Minibinder substitutions against a Death-on-curing protein

The target is a Death-on-curing protein from Actinomycetes, possibly a single domain of it.

Target sequence: MFGEDAYPTLFEKAAALLHSLSSNHSLVDGNKRTGWASAVVFLDINGHSLKEPLDEDAAEEFVLAVAQSQLATPEIASRLPGFVQ

Starting binder sequence: MSRRKKYITLFLILADLMKSVEEQADEDDEEVDEIFAEFEEVADYLYFLIFNDDVDEEEEEEIFELIIEKILKLIKLIRRWLRRRRRRRRNQ

Modelled complex:
Amino acid sequence: MFGEDAYPTLFEKAAALLHSLSSNHSLVDGNKRTGWASAVVFLDINGHSLKEPLDEDAAEEFVLAVAQSQLATPEIASRLPGFVQ
Amino acid sequence: MSRRKKYITLFLILADLMKSVEEQADEDDEEVDEIFAEFEEVADYLYFLIFNDDVDEEEEEEIFELIIEKILKLIKLIRRWLRRRRRRRRNQ
Repeated sequence: MFGEDAYPTLFEKAAALLHSLSSNHSLVDGNKRTGWASAVVFLDINGHSLKEPLDEDAAEEFVLAVAQSQLATPEIASRLPGFVQ
Repeated sequence: MSRRKKYITLFLILADLMKSVEEQADEDDEEVDEIFAEFEEVADYLYFLIFNDDVDEEEEEEIFELIIEKILKLIKLIRRWLRRRRRRRRNQ
């Protein structure tokens, strides 16, 4: 099914972007912010804007877990759709 | 993932983002020109890290932190362009 393949690929790209920019050899706050902003803009330009209102506490907790290497890329990709409309 | 593979992957995803910008851009858009100019700077730094095996760990960290700062600038430019483009379309 064409639609099913498109969604995993898009969110996998966004997850890779978030993961590569926010996970680290240091826990610099700027890296987390850049990773999140990059994934958000990537999804937005491809038709998936952030939910309004955004559950900001959930988003912050999620980004922190990514930055601390608690989530593999497939897990990140599976959770990203919950933040966009 | 190896150092080189990590930076190649990041470059390819950013290039895909830039393709999306190009596909949605109107011709003669100065904001898009600025976005592409910033991407070229990011790409130059990534290219250096991909192809220069002599960079030690401390130098690599310093260069990658600069790349992250430039990516944030790139992302802010794209976000601003998207917001202004959407405002213009609503007012049409």

All structures and effects below come from computational prediction rather than measurement, and real binding may differ.

The binder mutant Ile13Leu/Ile68Gln is predicted to improve binding over the starting design. Leu13 keeps the contacts with target Ala16 and Leu17 and also reaches target Lys13. Where Ile68 rested against target Asn31 and Thr34, Gln68 hydrogen-bonds to Asn31 and the backbone of target Leu21, suggesting that an amide suits this partly polar spot. Either substitution could account for the gain, and both enter the baseline.

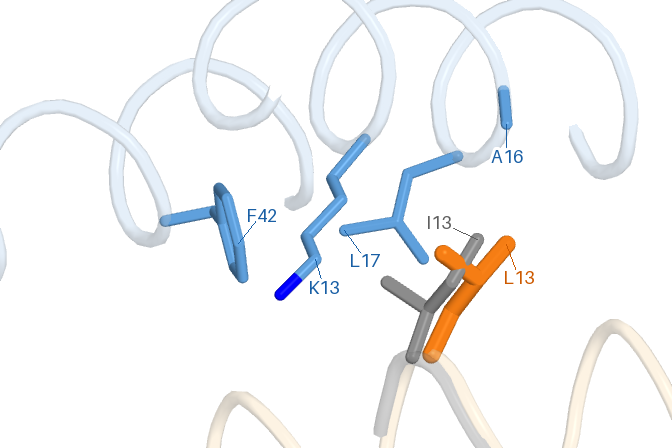
Ile13Leu with target Lys13, Ala16, Leu17 and Phe42, showing the old side chain in gray, the new one in orange and target residues in blue. In every panel, a dashed line is a polar contact in that particular model; the text counts only contacts that most of the models share.

With Ile78Leu/Trp81Leu, computed binding goes down sharply. Binder position 78 still touches target Val41, while position 81 gives up a marginal contact with target Ile45. Binder Leu72 also loses target Thr34. These modest changes do not readily explain so large a drop, and the baseline stays.

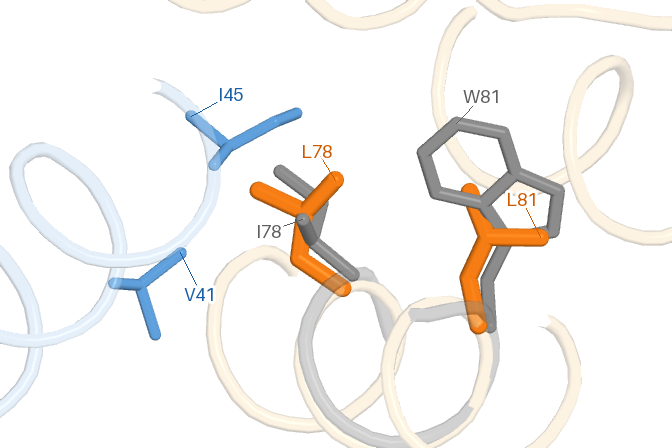
Ile78Leu/Trp81Leu beside target Val41 and Ile45.

Leu72Phe/Ile75Phe underperforms in silico by a wide margin. Phe72 extends beyond target Thr34 to Arg33 and Ala37, while Phe75 keeps target Ser38 and Val41 but loses Ala37. Two rigid rings a turn apart may be too bulky to sit well against this target helix.

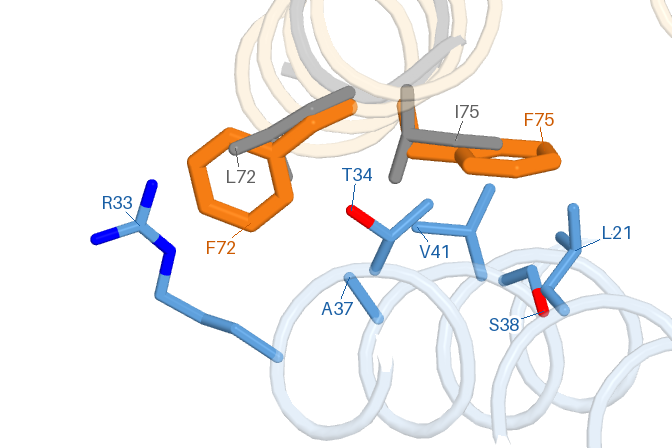
Leu72Phe/Ile75Phe with target Leu21, Arg33, Thr34, Ala37, Ser38 and Val41.

Glu61Pro/Arg86Lys is expected to hurt binding badly. Lys86 preserves the salt bridge to target Asp44 but lacks arginine's hydrogen bond to that residue's backbone. Glu61 only grazed target Ser26, and Pro61 has no stable contact. The missing bond could matter, as could placing proline in the binder's third helix.

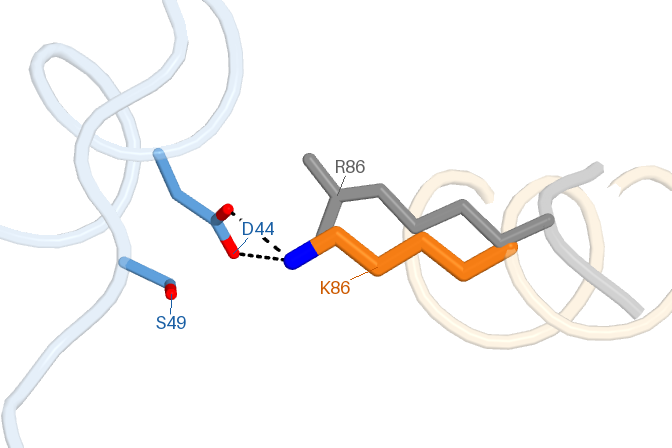
Arg86Lys near target Asp44 and Ser49.

Phe64Ala/Gln68Thr is predicted to weaken binding greatly, and the mutant has no reliable placement on the target. In the baseline, Phe64 brushes target Ser20 and Leu21, and Gln68 hydrogen-bonds to target Leu21 and Asn31. Threonine is probably too short to reproduce those bonds, though removing the ring at 64 may also contribute.

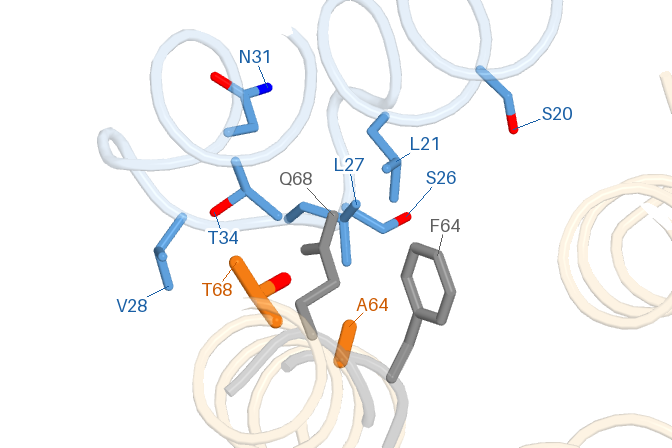
Phe64Ala/Gln68Thr with target Ser20, Leu21, Ser26, Leu27, Val28, Asn31 and Thr34.

Computed binding also falls steeply for Asp16Ser/Glu61Ser, whose binding mode is uncertain. Binder Asp16 forms a salt bridge with target Lys13 in the baseline, which neutral serine cannot do, whereas Glu61 hardly meets the target. Position 16 is the likelier contributor, but there are no dependable new contacts to confirm this.

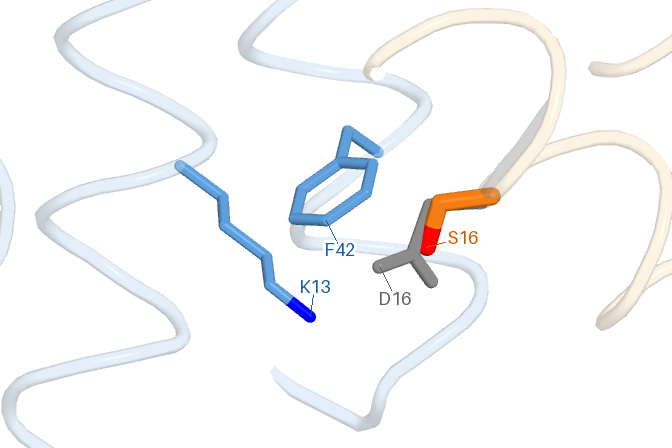
Asp16Ser near target Lys13 and Phe42, with the mutant superimposed on the baseline pose.

Leu10Phe/Ser20Ile is predicted to impair binding severely, again without a trustworthy pose. The original Leu10 lies against target Leu21, and binder Ser20 against target Ile45. Both replacements are larger, so crowding along the binder's first helix is plausible, even though both target partners are hydrophobic.

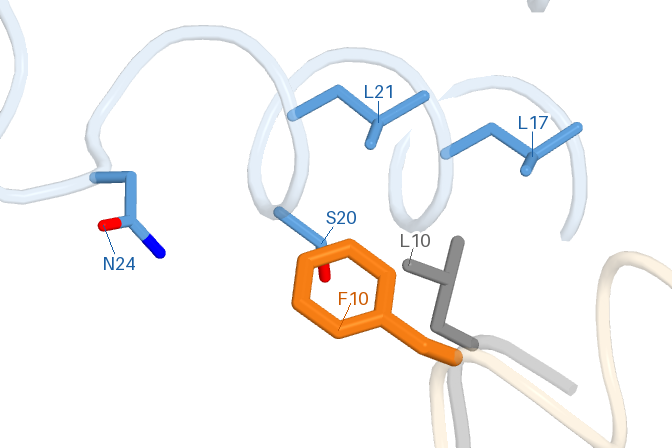
Leu10Phe with target Leu17, Ser20, Leu21 and Asn24.

Ile71Pro/Ile75Met strongly underperforms the baseline in silico. Ile71 touched target Leu21 and Thr34, and Ile75 touched target Ala37, Ser38 and Val41, but neither replacement holds a contact. The binder shifts, and its residues 68, 72 and 79 lose interactions too. Proline cannot donate a backbone hydrogen bond and may distort the third helix, so this says little about methionine alone.

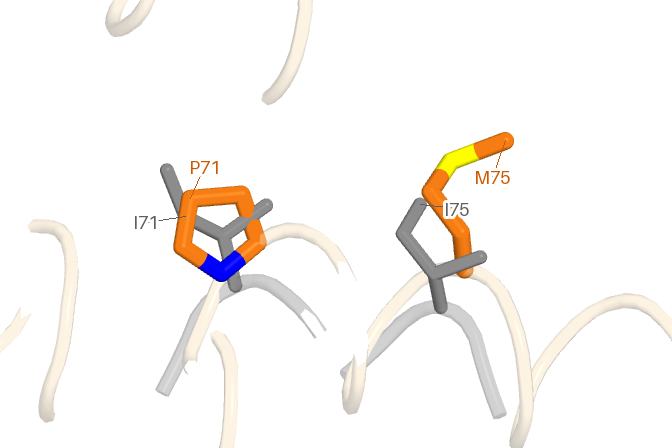
Ile71Pro/Ile75Met, with the baseline binder overlaid on the new pose and no target residue near enough to draw.

For Glu61Ser/Leu82Val, computed binding goes down. Ser61 skims target Ser26 as glutamate did, Val82 still meets target Ile45, and binder Ser20 gains a hydrogen bond to target Asn46. The contacts leave the decline unexplained, although valine is less favorable in helices than leucine. Ser61 is compatible with the pose here, which points toward Asp16Ser as the cause of the earlier uncertain placement.

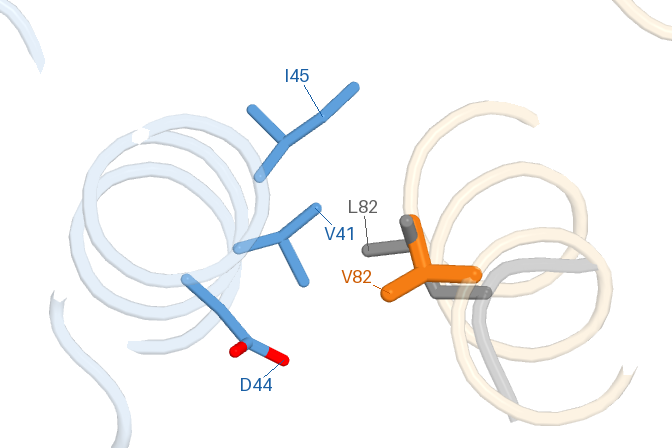
Leu82Val beside target Val41, Asp44 and Ile45.

Leu17Gln/Lys76Pro is expected to hurt binding considerably. The binder adopts a different pose, and Gln17 lacks leucine's contact with target Phe42. Replacing Lys76 removes a positive charge from near target Arg33, but any benefit is probably outweighed by a proline in mid-helix, a polar group at a hydrophobic site, or both.

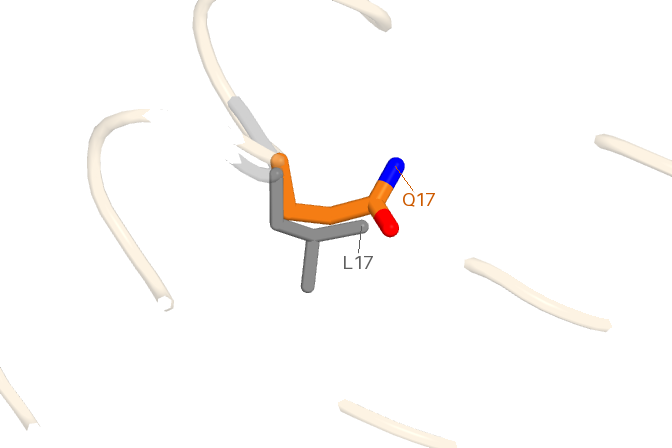
Leu17Gln, with the baseline binder overlaid on the new pose and no target residue within drawing range.

A large drop in computed binding follows Ile71Leu/Leu82Arg. The binder sits differently, so position 71 no longer touches target Leu21 and Thr34, and position 82 leaves target Ile45. Altered branching at 71 or the new charge at 82 could be responsible, and this mutant does not separate them.

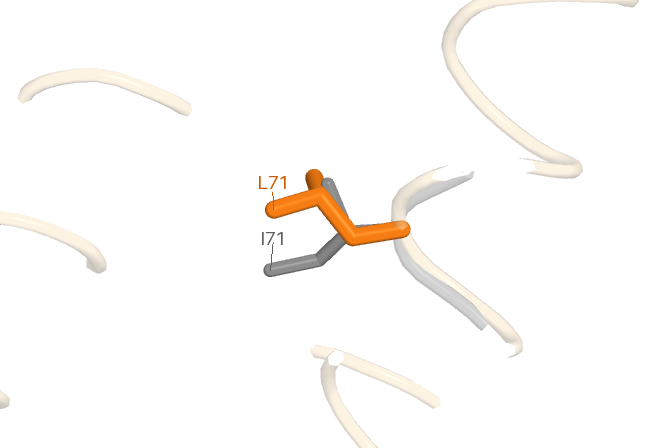
Ile71Leu, with the baseline binder superimposed on the new pose and no target residue close enough to show.

Leu14Ile/Ile71Phe is predicted to weaken binding. Ile14 drops a faint contact with target Leu17, while Phe71 keeps target Leu21 but trades Thr34 for Ser38. Together with the proline and leucine mutants, this suggests that isoleucine's shape suits position 71, though each came with a second substitution.

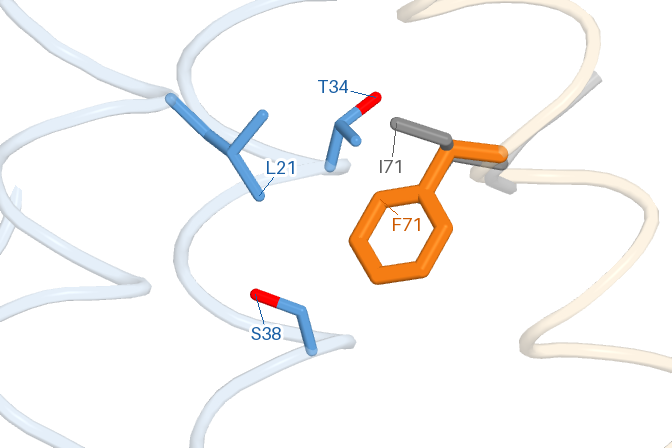
Ile71Phe with target Leu21, Thr34 and Ser38.

Leu72Ile/Arg86Val is predicted to impair binding heavily. Ile72 touches target Thr34 just as leucine did, but Val86 loses both the salt bridge and the backbone hydrogen bond to target Asp44. As with the lysine mutant, the result is consistent with arginine's long reach and multiple hydrogen-bond donors being useful here.

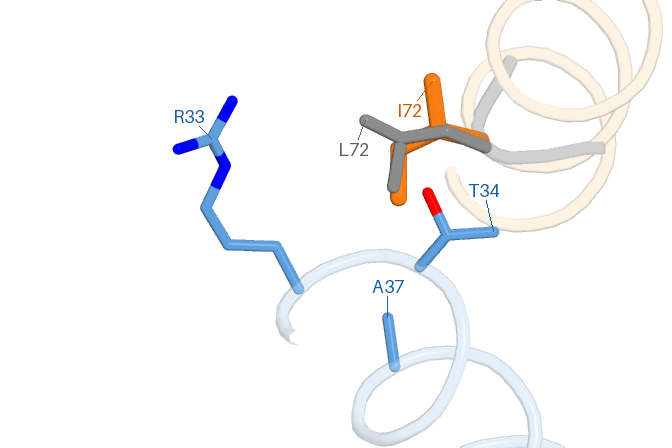
Leu72Ile near target Arg33, Thr34 and Ala37.

Ile75Met/Arg79Met outperforms the baseline in silico. Met75 retains isoleucine's contacts with target Ala37, Ser38 and Val41, and Met79 touches target Asp44 as well as the Val41 that arginine reached. Binder Leu17 gains target Val41 and Ile45, and the Gln68 backbone hydrogen-bonds to target Thr34. Flexible, nonpolar methionines may let both binder helices settle more snugly, though their separate shares are unknown. Both join the baseline, and the result suggests that proline was the problem in Ile71Pro/Ile75Met.

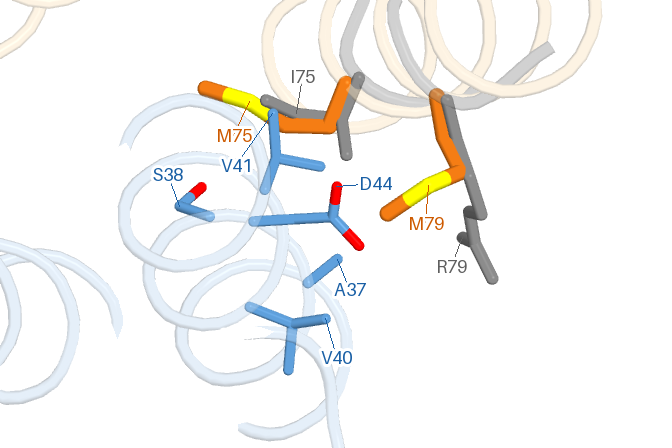
Ile75Met/Arg79Met with target Ala37, Ser38, Val40, Val41 and Asp44.

Against this baseline, computed binding goes down with Asp16Glu/Leu82Arg. Glu16 keeps the salt bridge to target Lys13 and also lies against it. Arg82 retains leucine's contacts with target Asp44 and Ile45, adding a salt bridge and a backbone hydrogen bond to Asp44. These gains do not explain the outcome, though longer charged side chains may cost more to immobilize and strip of water than they return.

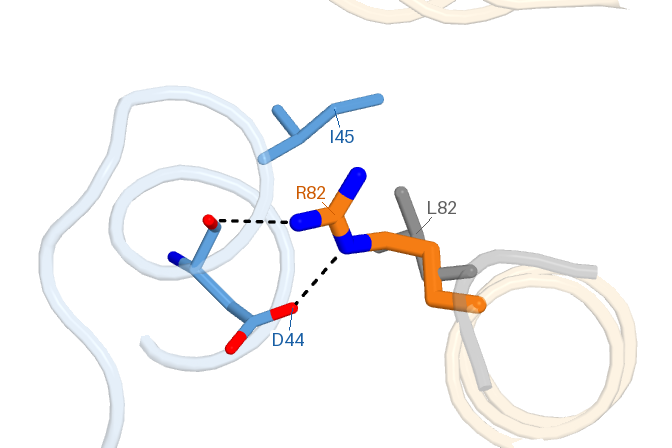
Leu82Arg beside target Asp44 and Ile45.

Asp16Asn/Leu82Met is expected to hurt binding. Asn16 touches target Lys13 but cannot form aspartate's salt bridge. Met82 meets target Asp44 and Ile45 as leucine did, while binder Met79 loses Asp44 and binder Phe64 gains target Asn24. The lost charge pair is a plausible cause, though the methionine may contribute. The baseline is unchanged.

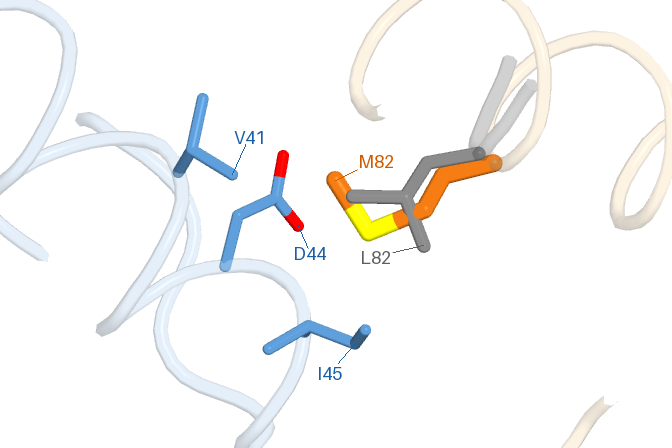
Leu82Met with target Val41, Asp44 and Ile45.

The best design overall is Ile13Leu/Ile68Gln/Ile75Met/Arg79Met, which has a confidently modelled interface and is predicted to bind far better than the starting design.

Final binder sequence: MSRRKKYITLFLLLADLMKSVEEQADEDDEEVDEIFAEFEEVADYLYFLIFNDDVDEEEEEEIFELIQEKILKLMKLIMRWLRRRRRRRRNQ

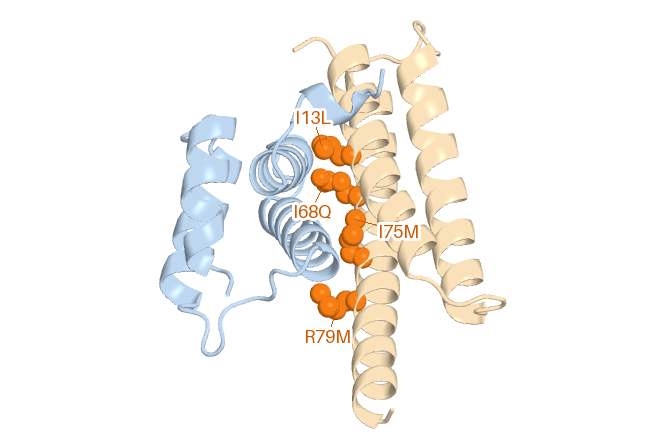
The whole final complex, with the target in pale blue, the binder in pale orange and side chains that differ from the start as orange spheres.

The predictions favor two binder helices presenting nonaromatic hydrophobic side chains to the target's helical face. On the first helix, Leu10 and Leu13 cover target Leu21, Ala16 and Leu17, while binder Leu17 meets target Val41, Phe42 and Ile45. On the third, Ile71 and Leu72 sit at target Thr34, Met75, Ile78 and Met79 surround target Val41, and Leu82 meets target Asp44 and Ile45. Around this core, the favored polar residues are Asp16 opposite target Lys13, Gln68 at the backbone of target Leu21 and beside Asn31, and Arg86 opposite target Asp44.

Since every mutant pairs two substitutions, preferences at single positions remain inferences. The predictions disfavor proline in the third helix, new aromatic rings at binder positions 10, 71, 72 and 75, loss of the charges at 16 and 86, and replacement of Ile71 or Leu82, even when the new side chain adds contacts.